Antibody Fv variants against a Marvinbryantia DUF3837 protein

An arginine on a loop just beyond a helix marked the site, with a lysine two residues further along. The target was a DUF3837 domain-containing protein from Marvinbryantia, and the binder an antibody Fv. All structures and binding changes described here were predicted by a computational model, and none was observed experimentally.

Target sequence: MIKELARDAVQIKMKAKEESPLISVYEFCYAAGLGLRVMGIPAAEAEKLRGEEDFLELKKKVQELVKDSAAFADYPNGGRLQSLITGCRFKGQMAPEAYELFDMGYRGGK

Starting design: VH: QITLKESGPTLVKPTQTLTLTCTVSGFSLTSNAVNWIRQPPGKALEWLGVILDNGFPLYNAAFMSRLTITKDNSKNQVVLTMNNMDPVDTATYYCARDIQKPDVYYFDYWGQGTLVTVSS VL: DIQMTQSPSSLSASVGDRVTITCKASQDIRKSVAWYQQKPGKAPKLLIYDASNRLTGVPDRFSGSGYGTDFTFTISSLQPEDIATYFCQQDFTAQITFGQGTKLEIK

Predicted structure:
């Protein structure tokens, strides 16, 4: 339920033309996983990042990988996805289900 | 030396659009985020929004419908546009830079501010 | 949105006094608070970040503490130049919010 809501919200925000809305922590985790998939980050490296217990370290590592990547130019709405990931300023820690959204995003929403 | 300076009109009529320009020096807009914050007379600071180093703007939800923040990296300018001004929008408007520390979002350098009065 | 509630709203103290200002967050924000000094007619100046870290050049009479929802800003020995309004700020979420301020006057 919450996972499908977060996935759907990210898809809507990726398609938005004029709005730059703030994203929730759940939306960030989905977007981050999807971003790593877009970049072709190997599954073993993505799993290592997902295993990071400190959310701020996870966020920092993902944002650094995503910030200057050229991979998003060829992905549908990739520039908006890239911006949603790099624009996240949430600093709190997450419940375990938020990390499941990372996996869901990495597998392309499936 | 790091500086920020706000410029634009000091008097605006109700319903008009406010445009303010923040001119920065001593740092690059391609590696720093710049915020707009306002302070109504005698009241708390209100964060309006930020434009990130990659050009992505984030807005305070309360102002999102009438607020636009843009920048020109080569001119060292950040521009605030606020539509449909009302007398309650009378405030001192500041631009301010995010501190250069990872994962914290506090403002280490501020412009001097410009008072914008909205009245007939 | 996270509300930051300061107390007191104003206070008057003598040179040399210990001054304490508090800020309460409407939810747990860990250490994600900063303190600013704003002198009349000037922009705010950042003094303390992440609850307790002084910026370089900030006098050691200024300190901060707290974790969770309750935060304290202290001036250990008040000086005449400390006349100002003091604000807290949270950055726990992207929706930045400030306390309403505490106006400090010297008797």
């Amino acid at each position: 339920m919450i996972k499908e809501l977060a996935r759907d919200a990210v898809q809507i925000k990726m398609k938005a033309k004029e709005e730059s809305p703030l994203i929730s922590v759940y939306e960030f985790c989905y977007a981050a996983g999807l971003g790593l998939r877009v970049m072709g980050i190997p599954a073993a490296e993505a799993e290592k990042l997902r295993g990071e217990e400190d959310f701020l370290e996870l966020k920092k590592k993902v944002q650094e990988l995503v910030k200057d990547s050229a991979a998003f130019a060829d992905y549908p709405n990739g520039g908006r996805l890239q911006s949603l990931i790099t624009g996240c300023r949430f600093k709190g820690q997450m419940a375990p289900e938020a990390y499941e959204l990372f996996d869901m995003g990495y597998r392309g929403g499936k | 030396q790091i500086t920020l300076k706000e410029s634009g009109p000091t008097l605006v009529k109700p319903t008009q659009t406010l445009t303010l320009t923040c001119t920065v020096s001593g740092f690059s807009l391609t590696s720093n985020a710049v915020n707009w914050i306002r302070q109504p007379p005698g009241k708390a600071l209100e964060w309006l929004g930020v434009i990130l180093d990659n050009g992505f703007p984030l807005y305070n939800a309360a102002f999102m419908s009438r607020l636009t923040i843009t920048k020109d990296n080569s001119k060292n300018q950040v521009v605030l546009t606020m539509n449909n001004m009302d007398p309650v929008d009378t405030a001192t408007y500041y631009c301010a830079r995010d501190i250069q520390k990872p994962d914290v979002y506090y403002f280490d350098y501020w412009g001097q501010g410009t008072l914008v009065t909205v009245s007939s | 949105d996270i509300q930051m509630t300061q107390s007191p709203s104003s206070l008057s103290a003598s040179v040399g006094d210990r001054v304490t200002i508090t800020c309460k967050a409407s939810q747990d924000i860990r250490k994600s608070v900063a303190w600013y000094q704003q002198k009349p007619g000037k922009a705010p100046k950042l003094l303390i970040y992440d609850a307790s870290n002084r910026l370089t050049g900030v006098p050691d009479r200024f300190s901060g503490s707290g974790y969770g929802t309750d935060f304290t800003f202290t001036i250990s020995s008040l000086q005449p130049e400390d006349i100002a309004t003091y604000f807290c700020q949270q950055d726990f979420t992207a929706q930045i919010t400030f306390g309403q301020g505490t106006k400090l006057e010297i008797k």

Numbering is sequential along each chain, and binder residues are marked VH or VL. At the start, target Arg89 formed a salt bridge with VH Asp98, target Lys91 formed one with VL Asp91, and VH Tyr105 lay against both basic residues. CDR-H2 reached from the target helix at Ser83 to the target loop at Ser20. Each round was built on, and compared with, the best design so far, called the baseline.

Round 1 changed VH valine 50 to tyrosine and VH aspartate 53 to glutamine, both in CDR-H2. The valine had rested against target Arg89, while the aspartate had no steady contact. Predicted association with the target was disfavored relative to the baseline, and the pair was dropped. No reliable pose emerged. Tyrosine may have crowded the arginine, but neither substitution was tested alone.

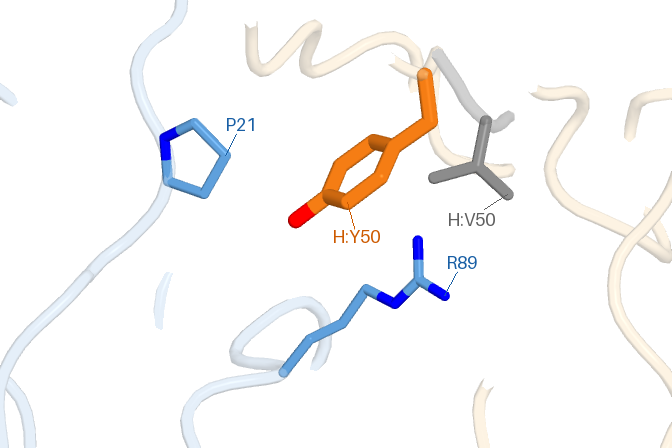
VH valine 50 to tyrosine, with the old side chain gray, the new one orange, and target Pro21 and Arg89 blue. Here and below, any dashes link polar atoms that lie close in one sampled model; the text follows the consensus of the predictions, so the two can differ.

Round 2 changed VH leucine 58 to aspartate in CDR-H2, where the leucine had lain against target Leu22 and Arg89. The model suggested that this greatly hindered recognition, so the leucine stayed. The variant could not be placed with confidence. Despite the nearby arginine, a short, charged side chain was probably a poor replacement for nonpolar packing.

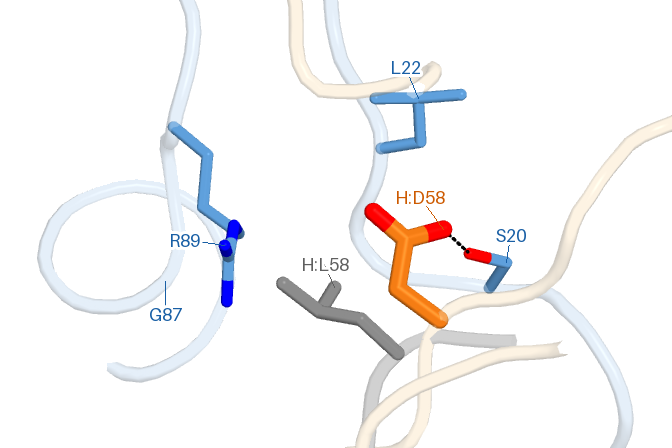
VH leucine 58 to aspartate, with target Ser20, Leu22, Gly87 and Arg89.

Round 3 changed VH aspartate 53 to asparagine, at a position with no steady target partner. Computed binding came out roughly at parity with the baseline, which was retained. Asparagine found no partner either, suggesting that the charge here mattered little.

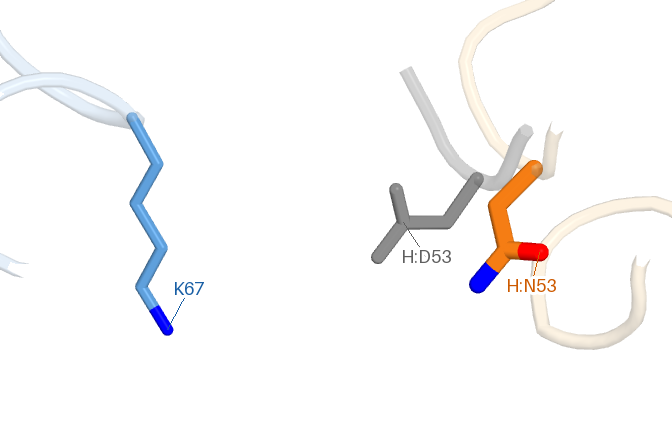
VH aspartate 53 to asparagine, with target Lys67.

Round 4 changed VH tyrosine 106 to arginine in CDR-H3, where the tyrosine had only grazed target Lys91. The probable effect was a large impairment, and the substitution was discarded. The bound arrangement was uncertain. Added positive charge near a target lysine may have been repelled, or may have unsettled the binder's loop.

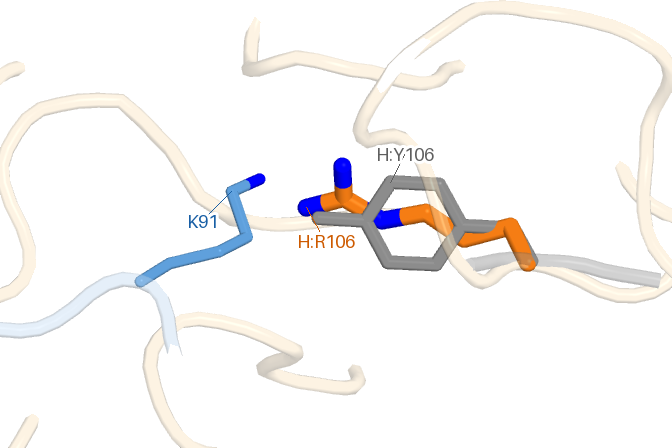
VH tyrosine 106 to arginine, with target Lys91.

Round 5 combined VH proline 57 to leucine in CDR-H2 with VL glutamine 95 to serine in CDR-L3. The proline had leaned on target Ser20, and the glutamine had brushed target Leu22. Carrying both, the binder was expected to attach less firmly, and neither was kept. Without a trustworthy pose, the loss could not be traced to either substitution.

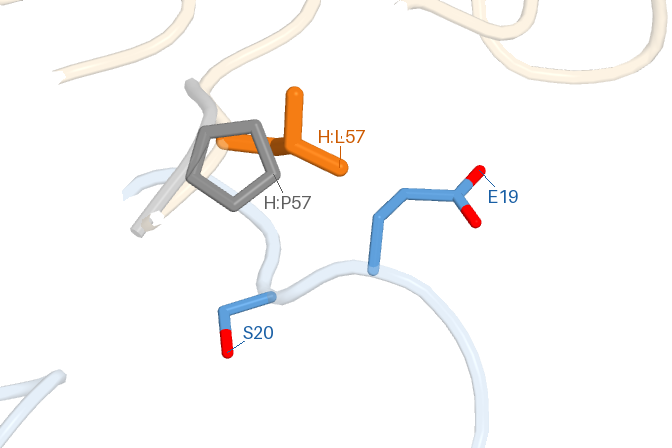
VH proline 57 to leucine, with target Glu19 and Ser20.

Round 6 changed VL glutamine 95 to leucine, at that same light contact with target Leu22. The modelled interaction was essentially unaffected, and the baseline stood. The new leucine made no lasting contact, although VH Tyr59 now met target Ser20. The position appeared peripheral.

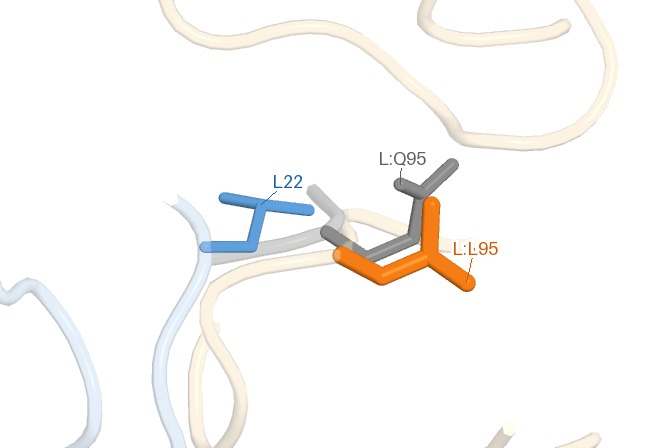
VL glutamine 95 to leucine, with target Leu22.

Round 7 changed VH leucine 58 to isoleucine, where the leucine had contacted target Leu22 and Arg89. Predicted association was favored over the baseline, and this variant replaced it. Isoleucine kept the Arg89 contact but not the one with Leu22, and VH Phe56 left target Ser20. These contacts did not explain the gain. Taken with the aspartate result, it suggested a nonpolar position where the branching of the side chain mattered.

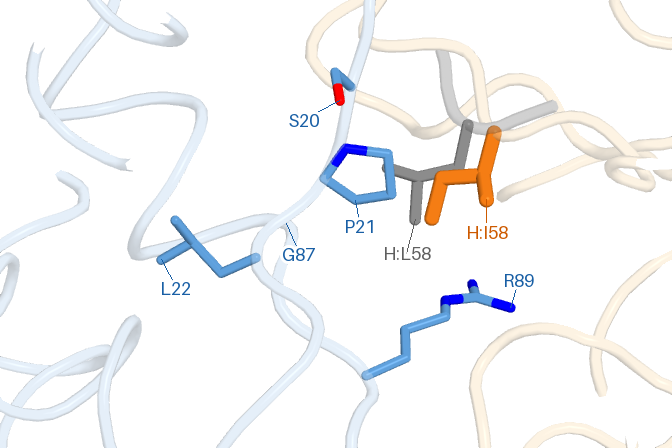
VH leucine 58 to isoleucine, with target Ser20, Pro21, Leu22, Gly87 and Arg89.

Round 8 changed VH tyrosine 105 to glutamate in CDR-H3. The ring had lain against target Arg89 and Lys91. According to the model, recognition was severely hindered, so the tyrosine remained. No dependable structure was obtained. A complementary charge apparently could not replace a broad aromatic face against these long side chains.

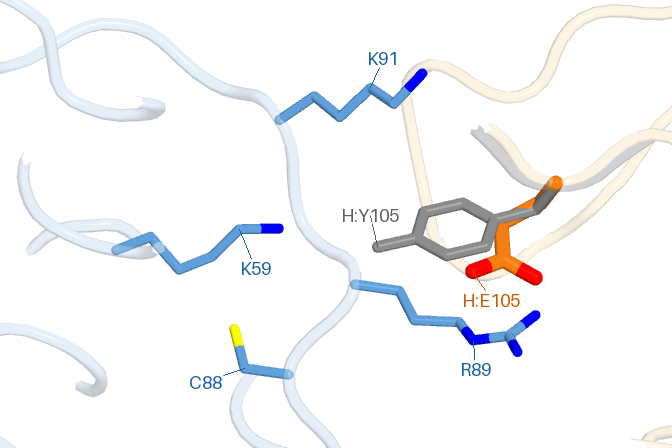
VH tyrosine 105 to glutamate, laid onto the earlier design's pose, with target Lys59, Cys88, Arg89 and Lys91.

Round 9 changed VH aspartate 103 to leucine and VH valine 104 to isoleucine in CDR-H3. The aspartate had made a backbone hydrogen bond to target Lys91, which the valine scarcely reached. Computed binding showed a loss relative to the baseline, and the pair was set aside. Leucine kept the hydrogen bond and met target Leu56 and Lys60, isoleucine stayed marginal, and VH Val50 gained contact with target Arg89. Removing an acid beside a lysine-rich surface may have outweighed the added packing, though the substitutions were not separated.

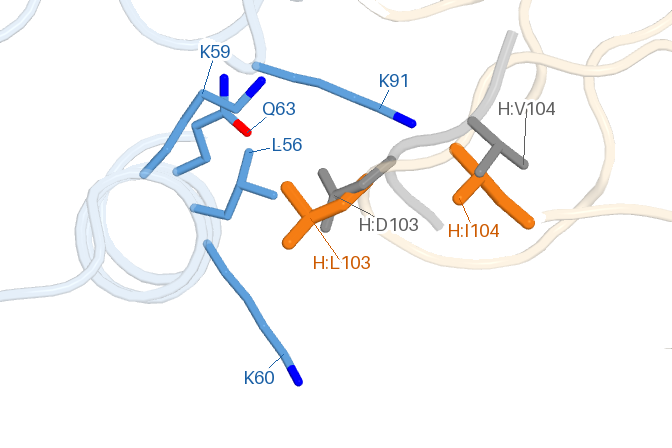
VH aspartate 103 to leucine and valine 104 to isoleucine, with target Leu56, Lys59, Lys60, Gln63 and Lys91.

Round 10 changed VH aspartate 98 to threonine, at the CDR-H3 salt bridge with target Arg89. A major impairment was the probable result, and the aspartate was retained. The model settled on no convincing pose. Neutral threonine cannot form a salt bridge, so the arginine had presumably lost an important counter-charge.

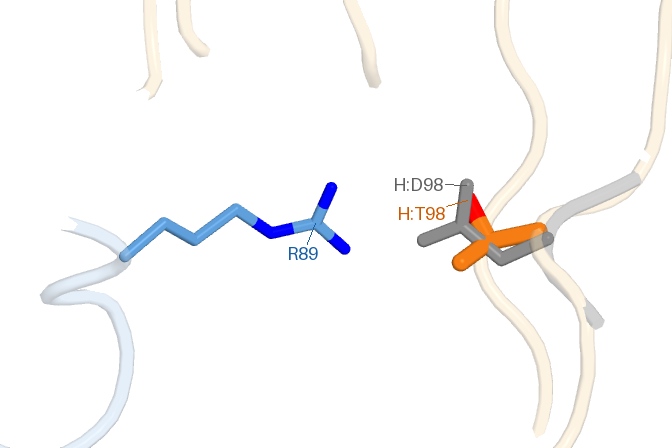
VH aspartate 98 to threonine, laid onto the earlier design's pose, with target Arg89.

Round 11 changed VH tyrosine 105 to methionine, again replacing the ring against target Arg89 and Lys91. This binder was predicted to attach far less firmly and was not carried forward. Its placement was unresolved. Since a flexible nonpolar chain fared poorly, as glutamate had, the position probably depended on tyrosine's flat ring, its hydroxyl, or both.

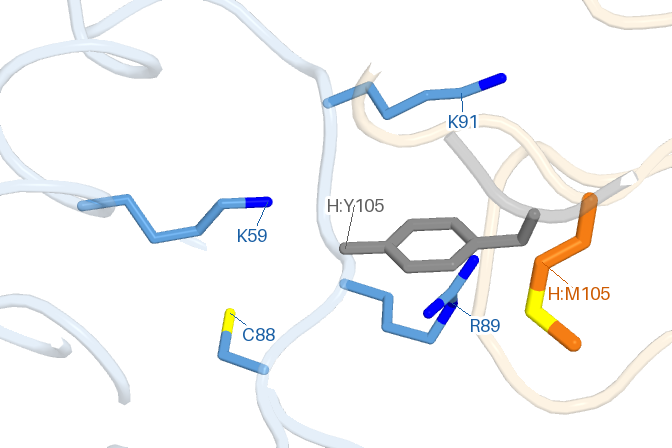
VH tyrosine 105 to methionine, with target Lys59, Cys88, Arg89 and Lys91.

Round 12 changed VL alanine 94 to glutamate in CDR-L3, where the alanine had just reached target Arg89. The modelled interaction benefited, and the variant became the baseline. Glutamate settled against target Pro21, while VL Phe92 lost contact with target Gly92. Longer reach, or an acid near a basic loop, may have helped, although no new salt bridge appeared.

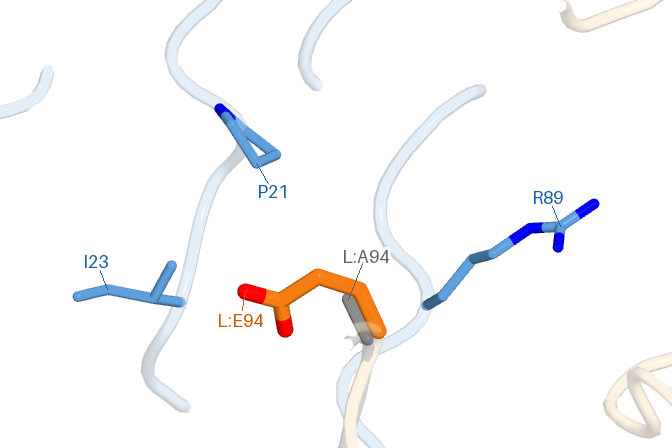
VL alanine 94 to glutamate, with target Pro21, Ile23 and Arg89.

Round 13 changed VH proline 57 to lysine. In this baseline the proline rested on target Glu19. The model indicated that recognition was strongly hindered, leaving the baseline unchanged. Lysine lay along Glu19 without forming a salt bridge and made a backbone hydrogen bond to target Ser20. VL Phe92 regained target Gly92, but VH Leu52 lost target Gly87. In this setting, the loop may have given up proline's rigidity without a charge pair in return.

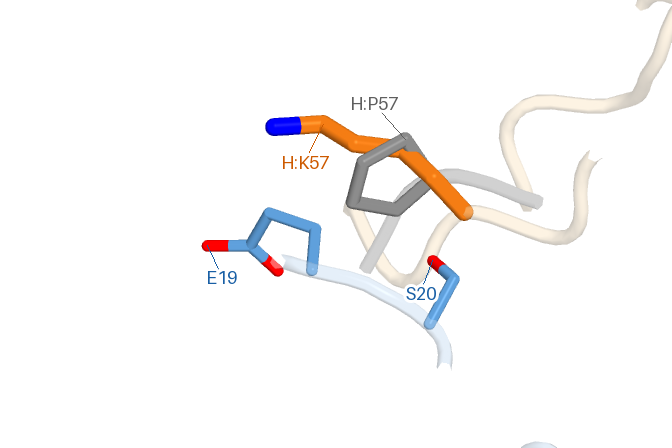
VH proline 57 to lysine, with target Glu19 and Ser20.

Round 14 combined VH proline 57 to asparagine with VL glutamate 94 to tryptophan. The old residues had contacted target Glu19 and Pro21, respectively. Predicted association was heavily disfavored relative to the baseline, and both substitutions were dropped. No credible pose was available to distinguish a loosened CDR-H2 from crowding or lost charge in CDR-L3.

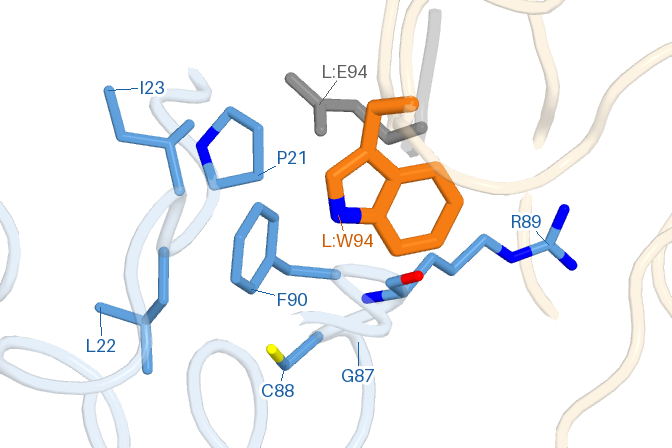
VL glutamate 94 to tryptophan, laid onto the earlier design's pose, with target Pro21 through Ile23 and Gly87 through Phe90.

Round 15 combined VH proline 57 to lysine with VH tyrosine 106 to alanine. The proline had sat against target Glu19, and the tyrosine had skimmed target Lys91. Computed binding showed a large gain, and both substitutions entered the baseline. Lysine now formed a salt bridge with Glu19, while alanine had no steady target contact. VH Phe56 gained contact with target Leu84, and VL Arg30 hydrogen-bonded to the backbone of target Gly92.

Only the alanine distinguished this variant from that of round 13, so it made the difference when lysine was present. Removing the bulky ring may have let the loops reseat and the charges pair. Alanine was never tried alone, and its value without the lysine remained unknown.

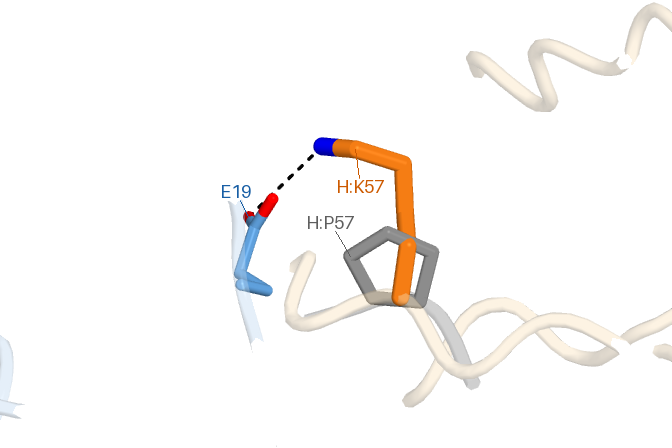
VH proline 57 to lysine, with target Glu19.

Round 16 changed VH leucine 52 to phenylalanine in CDR-H2, where the leucine had lightly touched target Gly87 and Arg89. The probable outcome was a severe impairment, and leucine was kept. The complex could not be modelled reliably. The ring may have been too large, since a light contact need not mean spare room.

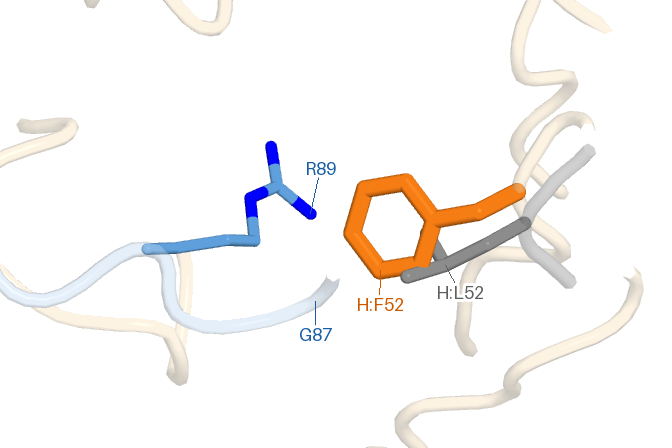
VH leucine 52 to phenylalanine, with target Gly87 and Arg89.

Round 17 changed VH lysine 57 to glutamate, at the salt bridge with target Glu19. The predicted interaction suffered greatly, so lysine stayed. Glutamate hardly reached Glu19, and contacts disappeared between VH Phe56 and target Ser83, VL Arg30 and target Gly92, and VL Phe92 and target Phe90. Replacing attraction with repulsion probably shifted the wider interface.

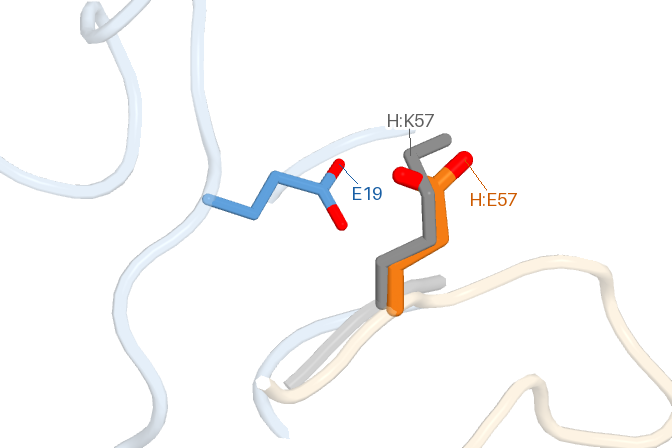
VH lysine 57 to glutamate, with target Glu19.

Round 18 combined VH alanine 33 to aspartate in CDR-H1 with VH tyrosine 105 to aspartate. The alanine had grazed target Arg89, while the tyrosine had lain against target Arg89 and Lys91 and hydrogen-bonded to target Lys59. Carrying both, the binder was expected to attach much less firmly, and the baseline held. No clear pose resulted. Loss of the tyrosine was a plausible cause given rounds 8 and 11, though the other substitution could have contributed.

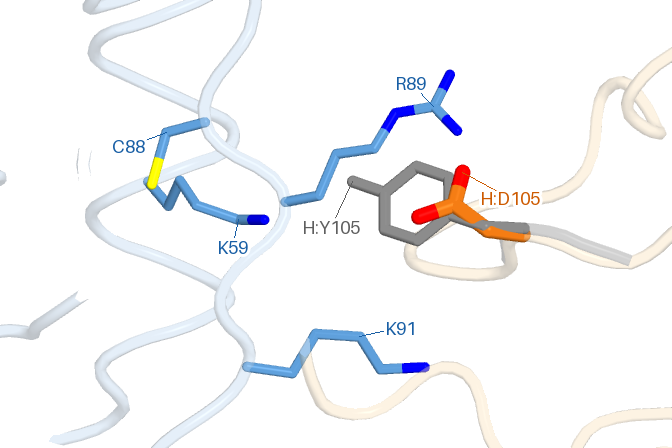
VH tyrosine 105 to aspartate, laid onto the earlier design's pose, with target Lys59, Cys88, Arg89 and Lys91.

The best design overall came from round 15 and differed from the start by VH Lys57, VH Ile58, VH Ala106 and VL Glu94. Its predicted binding ranked far above that of the start, and its interface was modelled with confidence.

Final design: VH: QITLKESGPTLVKPTQTLTLTCTVSGFSLTSNAVNWIRQPPGKALEWLGVILDNGFKIYNAAFMSRLTITKDNSKNQVVLTMNNMDPVDTATYYCARDIQKPDVYAFDYWGQGTLVTVSS VL: DIQMTQSPSSLSASVGDRVTITCKASQDIRKSVAWYQQKPGKAPKLLIYDASNRLTGVPDRFSGSGYGTDFTFTISSLQPEDIATYFCQQDFTEQITFGQGTKLEIK

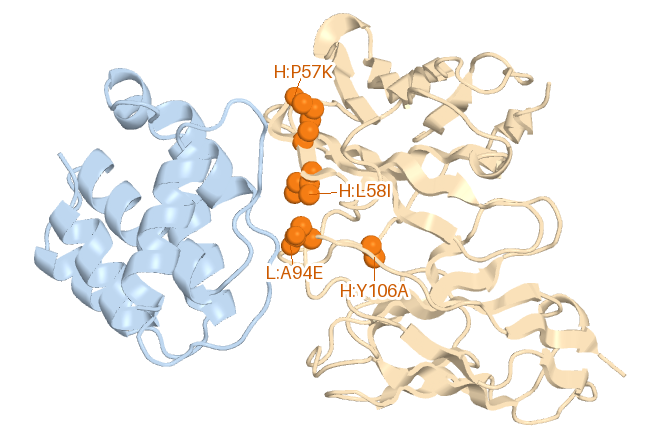
The whole final complex, with the target pale blue, the binder pale orange, and side chains that differ from the start as orange spheres.

Overall, the predictions favored meeting the target's basic residues with both acids and an aromatic ring. VH Asp98 paired with target Arg89, VH Asp103 with target Lys59, and VH Tyr105 lay against target Arg89 and Lys91. VL Asp50 and VL Asp91 also paired with Lys91, while VL Arg30 and VL Phe92 held the surrounding loop, and VH Asn54 and VH Phe56 met the preceding helix, although these six positions were never varied.

Toward target Glu19 and Pro21, the predictions favored nonpolar isoleucine at VH 58, glutamate at VL 94, and lysine at VH 57 when accompanied by alanine at VH 106. They argued against replacing VH Asp98 or VH Tyr105, placing an acid at VH 57 or VH 58, putting arginine at VH 106 or phenylalanine at VH 52, and replacing VH Pro57 while VH Tyr106 remained.